# Nanobody mutations against a Methylobacterium DUF6894 domain-containing protein

Target, the DUF6894 domain-containing protein: MPRYYFDVQNGDMVCDDRGTECPDLNGVKRHMKELIASLIWNTIQSHRDQLVCRILVRDQNGNVIYMSAVSYNGAWVDFSTRAA

Starting nanobody, numbered sequentially along the chain: QVQLAETGGGLVQPGGARTLSCAASESIEFILKMGWYRQAPGKPRELVAEIGLKGRINYGDSLKGRFTISRDNAANTVNLQMNNLAPEDTALYYCNAELIDFVRRLDYWGQGTQVTVSS

Modelled complex:
Amino acid sequence: MPRYYFDVQNGDMVCDDRGTECPDLNGVKRHMKELIASLIWNTIQSHRDQLVCRILVRDQNGNVIYMSAVSYNGAWVDFSTRAA
Amino acid sequence: QVQLAETGGGLVQPGGARTLSCAASESIEFILKMGWYRQAPGKPRELVAEIGLKGRINYGDSLKGRFTISRDNAANTVNLQMNNLAPEDTALYYCNAELIDFVRRLDYWGQGTQVTVSS
Repeated sequence: MPRYYFDVQNGDMVCDDRGTECPDLNGVKRHMKELIASLIWNTIQSHRDQLVCRILVRDQNGNVIYMSAVSYNGAWVDFSTRAA
Repeated sequence: QVQLAETGGGLVQPGGARTLSCAASESIEFILKMGWYRQAPGKPRELVAEIGLKGRINYGDSLKGRFTISRDNAANTVNLQMNNLAPEDTALYYCNAELIDFVRRLDYWGQGTQVTVSS
């Protein structure tokens, strides 16, 4: 079964050394969705309001075959001052 | 920080069965991958089974058919059912959780639970 590597880039590259076996490109997309869900969840659970990164999918030859950009940004607002 | 606690190890007769359980200190619902690894004396640590966030399973090459991994999000556990155990299955079995923080990849490991198959 082909193995794919899901690197996360936020300035620096966080390489995926283990990889994940995916039977086809639909399997790659399914794992991408899981990865994005996990990233956002862990950011929120770490009390962070900011996540901006790219996910690069490499095949076994090292070729990048897919890329996704992920952004989560939260901010407190004060509605009592917005009338100005 | 995820803490993992393995249970279910011990001595078993050849051909026997055993279920290992890994309890997590936090919800496992959004953990990218959880799994079981084992290390026999003098051998490198090897994948036994892993299960993804949506339940996708991969088994170590020689283990498919005898071992079954499952996750129970309500109980917050990942379980490994081992059947038809043989002396070569004797090892320290570790629970692993792979988390991804945008700054780094994080691996959380349990202390391990020993499974010993007598001859």

All structures and binding effects here were computed, not measured.

## Trial 1: F30D and L32F

Looked at F30D with L32F, both in the binder's CDR1, and predicted binding was about unchanged. Neither the starting design nor this variant could be placed reliably on the target, so there were no contacts to interpret. The starting design remained the template.

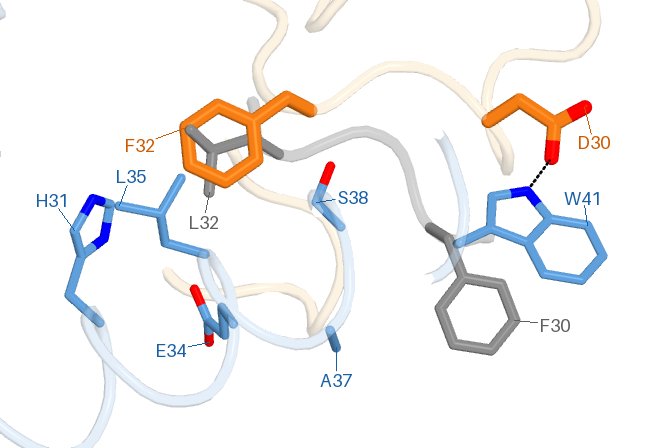
F30D and L32F near target H31, E34, L35 and S38, with old side chains gray, new ones orange and target residues blue. Only one of the repeated predictions is pictured each time, with dashes for its possible hydrogen bonds; the text follows the consensus of the predictions, so the two can differ.

## Trial 2: D101T

The CDR3 variant D101T was a better predicted binder than the template. A credible pose emerged, with T101 just grazing target L39. So small a contact suggested that the benefit came from removing a charge beside a hydrophobic helix residue. D101T was carried forward.

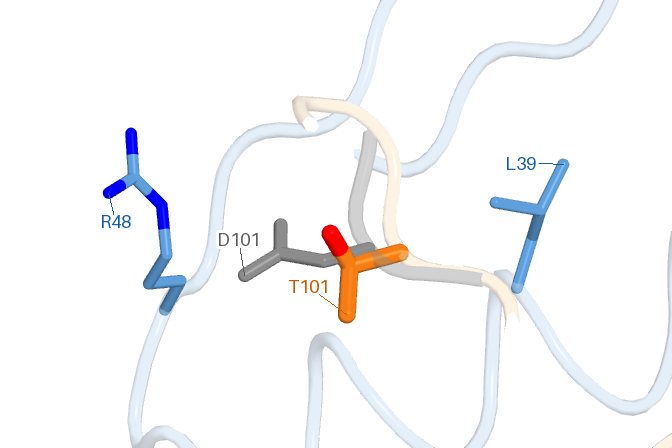
D101T with target L39 and R48.

## Trial 3: N58R and R105K

With N58R in CDR2 and R105K in CDR3, modelled association was disfavored relative to the template. The variant had no reliable pose. Binder N58 had only brushed target M1 and E21, whereas R105 had hydrogen-bonded to the target F6 backbone, packed against V14 and D16, and formed a salt bridge with D16. Lysine may have been a poor substitute for arginine's flat guanidinium group, but the mutations were not separated. Neither was kept.

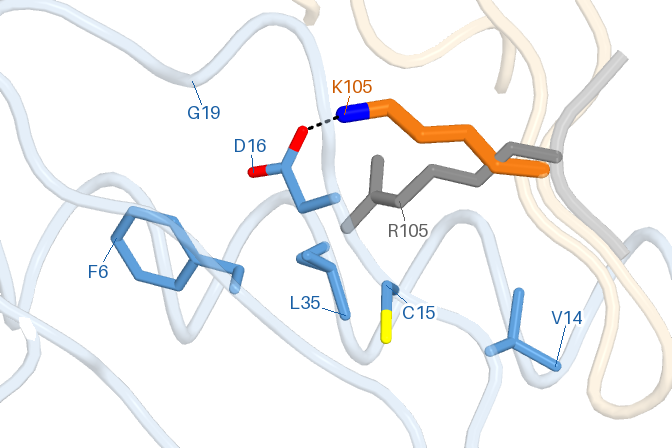
R105K with target F6, V14, C15 and D16.

## Trial 4: R56W

Computed for R56W in CDR2: essentially unaltered binding. Binder R56 had sat near the like-charged target R30. Tryptophan removed that pairing and packed against target P23 and R30, while binder L32 gained contact with target S38. These apparent gains brought no clear advantage, and R56 stayed.

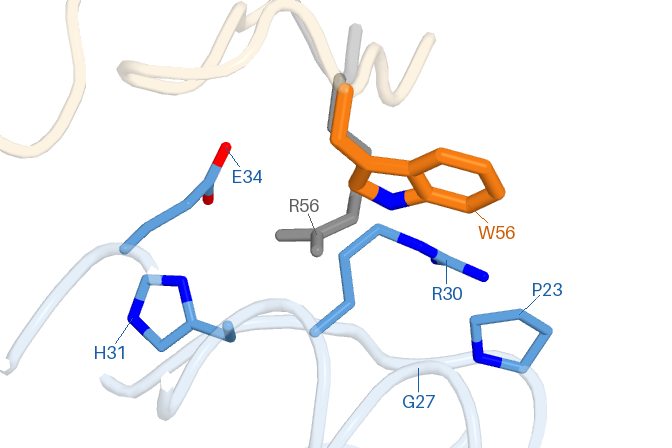
R56W with target P23 and R30.

## Trial 5: L32K and R104N

Tried L32K in CDR1 with R104N in CDR3; the prediction was greatly reduced binding. No dependable pose remained. Binder L32 had rested against target helix residues H31, E34 and L35, while R104 had scarcely reached target V14. Burying a charge against the helix seemed the likelier problem, though neither mutation was isolated. Both were dropped.

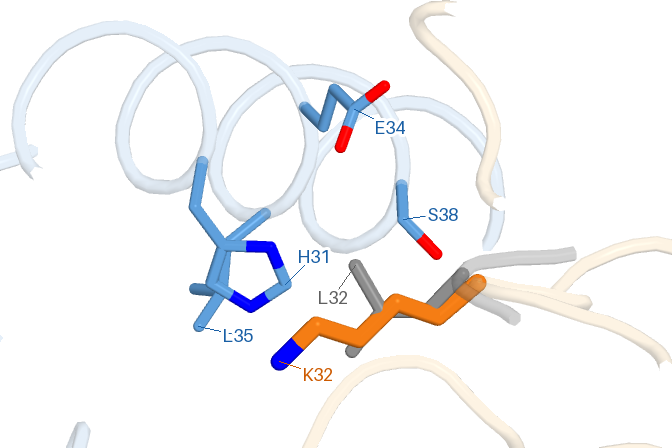
L32K, laid onto the earlier pose, with target H31, E34, L35 and S38.

## Trial 6: R105Y

The CDR3 variant R105Y was predicted to be a far better binder than the template. Tyrosine gave up the salt bridge with target D16 but kept the hydrogen bond to the F6 backbone and packed across V14, C15 and D16. Binder L32 gained contact with target S38, and binder F102 left target R48. A flat ring with a polar tip apparently suited this stretch of loop better than a positive charge. R105Y joined the template.

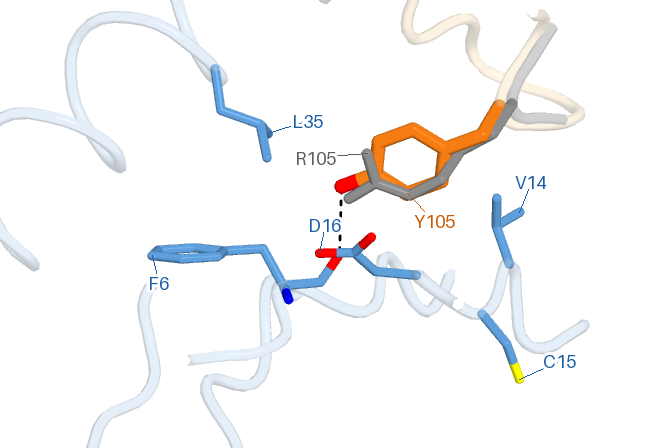
R105Y with target F6, V14, C15 and D16.

## Trial 7: I100V

For I100V in CDR3, predicted association was on par with the template. Isoleucine had packed against target V8, S38 and L39; valine met L35 and L39. Both made a backbone hydrogen bond to target N42, and either branched hydrophobic side chain seemed adequate. I100 was retained.

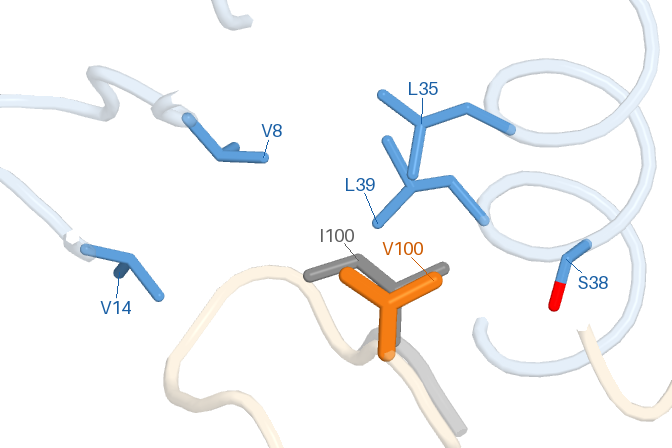
I100V with target V8, L35, S38 and L39.

## Trial 8: T101L

Computed for T101L in CDR3: much weaker binding. Leucine lay against target N42, where threonine had grazed L39. Binder I100, F102 and V103 gained contacts with target L35, R48 and V8, respectively, but F102 lost its backbone hydrogen bond to N10 and its packing with N10 and L51. The larger side chain probably displaced the loop. T101 stayed.

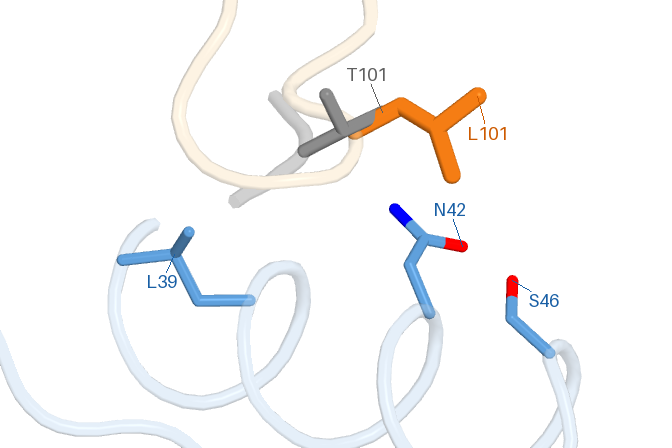
T101L with target L39, N42 and S46.

## Trial 9: K33D

Looked at K33D in CDR1, which lowered predicted binding. Lysine had hydrogen-bonded to target T20 and the G19 backbone and packed against H31. Aspartate lost all of this and sat near the like-charged target E34, although binder F102 regained target R48. The site appeared to need a long hydrogen-bond donor, and K33 was kept.

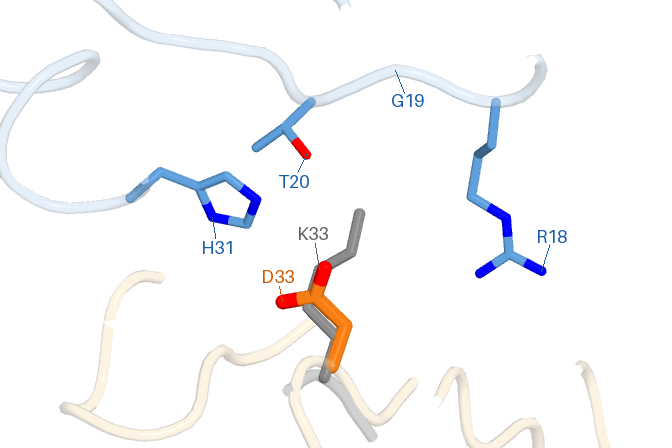
K33D with target G19, T20 and H31.

## Trial 10: L32I and Y105R

The variant with L32I in CDR1 and Y105R in CDR3 was a far worse predicted binder than the template. I32 touched the same target residues as leucine. R105 still bonded to the target F6 backbone but packed only against D16. Backbone hydrogen bonds from binder K54 and F102 to target E34 and N10 disappeared, and binder I100 traded target V8 for L35. Given trial 6, losing tyrosine could explain the drop, leaving the effect of L32I unresolved. Neither was adopted.

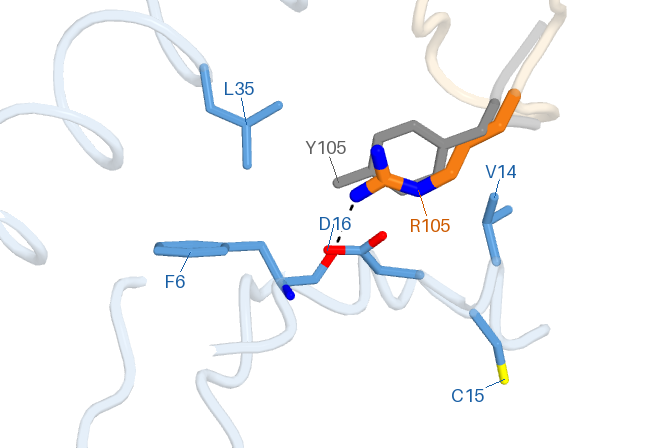
Y105R with target F6, V14, C15 and D16.

## Trial 11: Y105G

With Y105G in CDR3, modelled association was strongly disfavored relative to the template. The binder no longer settled into a reliable pose. Glycine had no side chain to reach the target F6 backbone or cover V14 through D16, and it may also have loosened the loop. Y105 stayed.

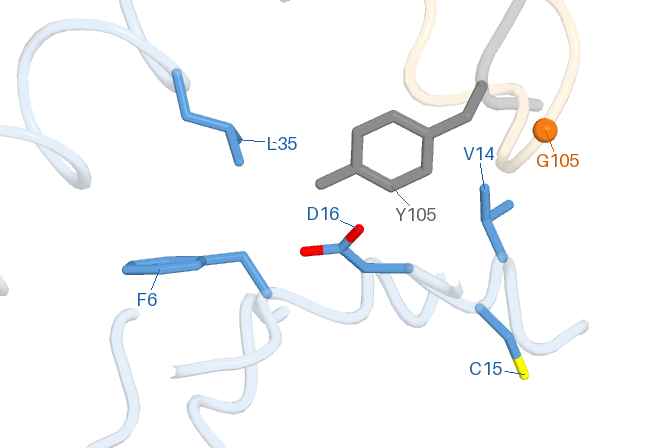
Y105G, laid onto the earlier pose, with target F6, V14, C15 and D16.

## Trial 12: L32S and N58Q

Computed for L32S in CDR1 with N58Q in CDR2: much weaker binding. The pose became uncertain. Small, polar serine probably could not replace leucine against target H31, E34, L35 and S38. Binder N58 had only brushed target M1 and E21, but a contribution from N58Q could not be excluded. The template was unchanged.

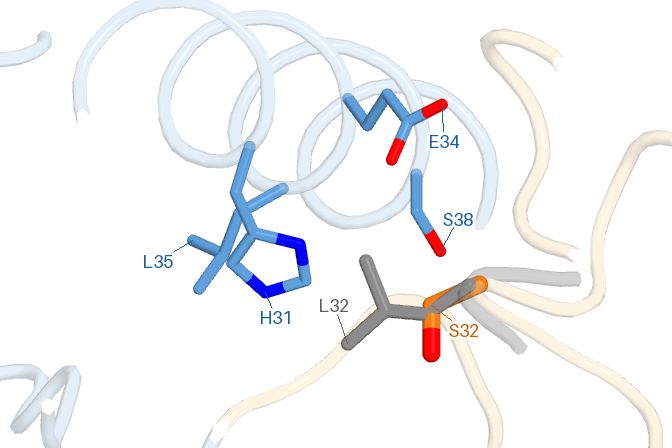
L32S, laid onto the earlier pose, with target H31, E34, L35 and S38.

## Trial 13: D107R

Tried D107R in CDR3, and predicted binding fell. Aspartate had formed a salt bridge with target R18. Arginine bridged to target D16 and D17 instead, but lay against the like-charged R18. Binder E98 was no longer close to target D16, and binder F102 exchanged packing with target N10 for R48. Pairing with R18 seemed to matter more than the new salt bridges, and D107 was retained.

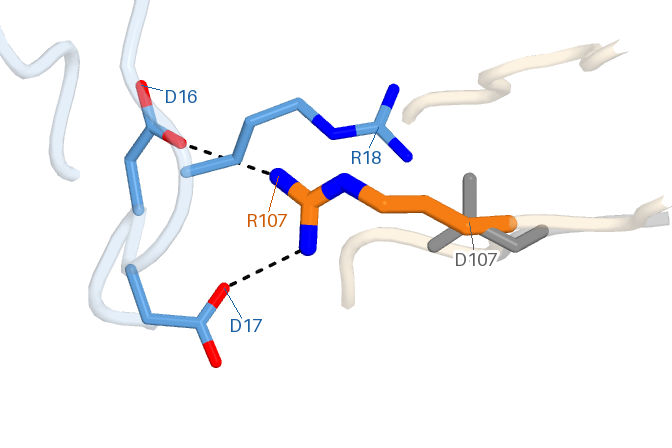
D107R with target D16, D17 and R18.

## Trial 14: Y105D

The CDR3 variant Y105D was a far worse modelled binder than the template. It could not be placed reliably. Aspartate lacked the ring that had covered target V14 through D16, was probably too short to reach the F6 backbone, and may have been repelled by D16. Y105 was kept.

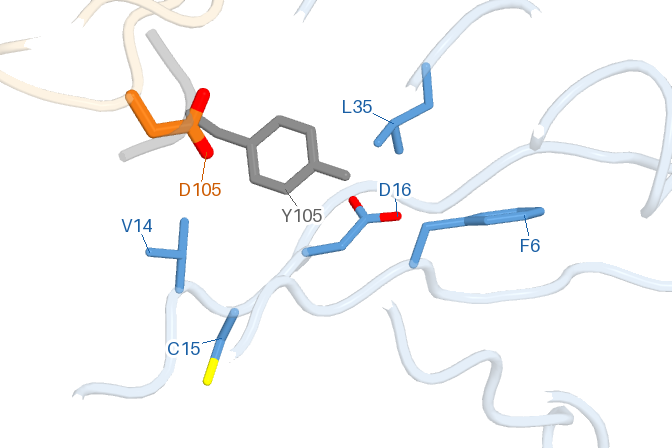
Y105D, laid onto the earlier pose, with target F6, V14, C15 and D16.

## Trial 15: L32F

For L32F alone in CDR1, predicted association was much less favorable than for the template. No credible pose survived. The rigid ring was probably too bulky for leucine's place against target H31, E34, L35 and S38. Trial 1 had likely hidden this cost because its template had no defined pose to lose. L32 stayed.

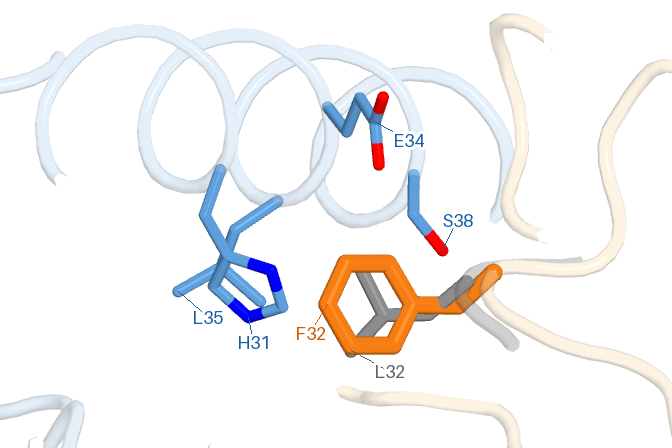
L32F with target H31, E34, L35 and S38.

## Trial 16: K54G and F102V

Computed for K54G in CDR2 with F102V in CDR3: tighter binding. G54 kept the backbone hydrogen bond to target E34 without lysine's packing there. V102 lost phenylalanine's packing and backbone hydrogen bond with target N10, kept L51 and gained L39. Binder L53 left target S38. Valine may have fitted better between the two target leucines, but neither mutation could be credited alone. Both were carried forward.

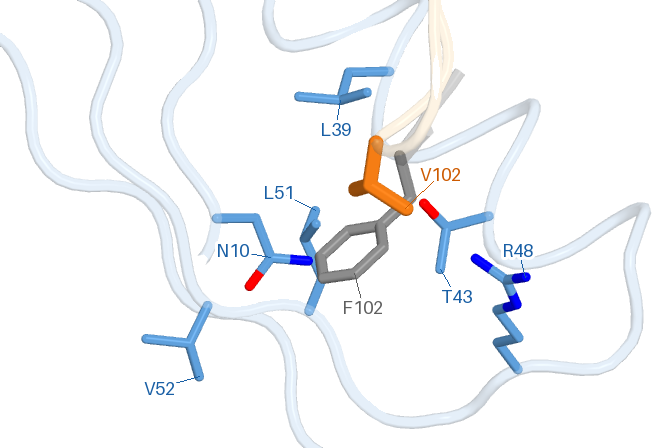
F102V with target N10, L39 and L51.

## Final design

The best design carried K54G, D101T, F102V and R105Y: QVQLAETGGGLVQPGGARTLSCAASESIEFILKMGWYRQAPGKPRELVAEIGLGGRINYGDSLKGRFTISRDNAANTVNLQMNNLAPEDTALYYCNAELITVVRYLDYWGQGTQVTVSS

It was predicted to bind far better than the starting design, with moderate confidence in the modelled interface.

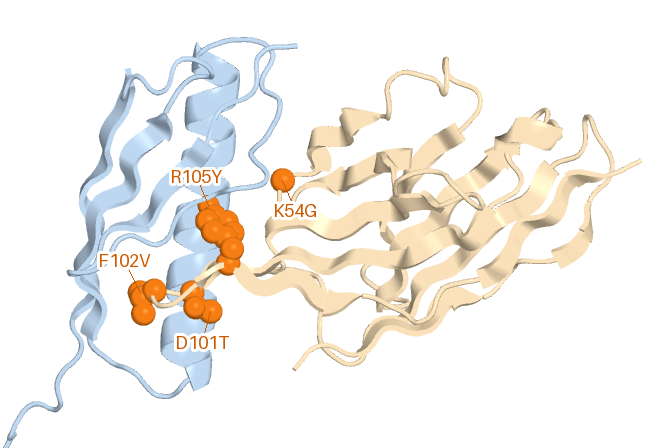
The final complex, with the target pale blue, the binder pale orange and side chains that differ from the start as orange spheres.

## What the predictions favor

The predictions favored a CDR3 anchored by tyrosine at 105, covering target V14 through D16 and hydrogen-bonding to the F6 backbone. Arginine, glycine and aspartate all fared much worse there. Branched hydrophobic residues at binder 100 and 102 met target L39 and the strand residues V8 and L51. Between them, position 101 did best with small, neutral threonine, rather than aspartate or leucine.

Against the target helix, leucine was preferred at binder 32. Phenylalanine was costly, as were paired mutations that included lysine or serine there. Binder F30 packed against target W41 and made a backbone hydrogen bond to S38, while position 54 needed no side chain to bond to E34.

The polar target loop called for lysine at binder 33, bonding to G19 and T20, and an acid at binder 107, facing R18. In the final model, binder Y37, N96 and E98 also engaged R18, and N58 bonded to target E21, though none of these was tested alone. The predictions argued against reversing the charge at 33 or 107, even when new salt bridges formed.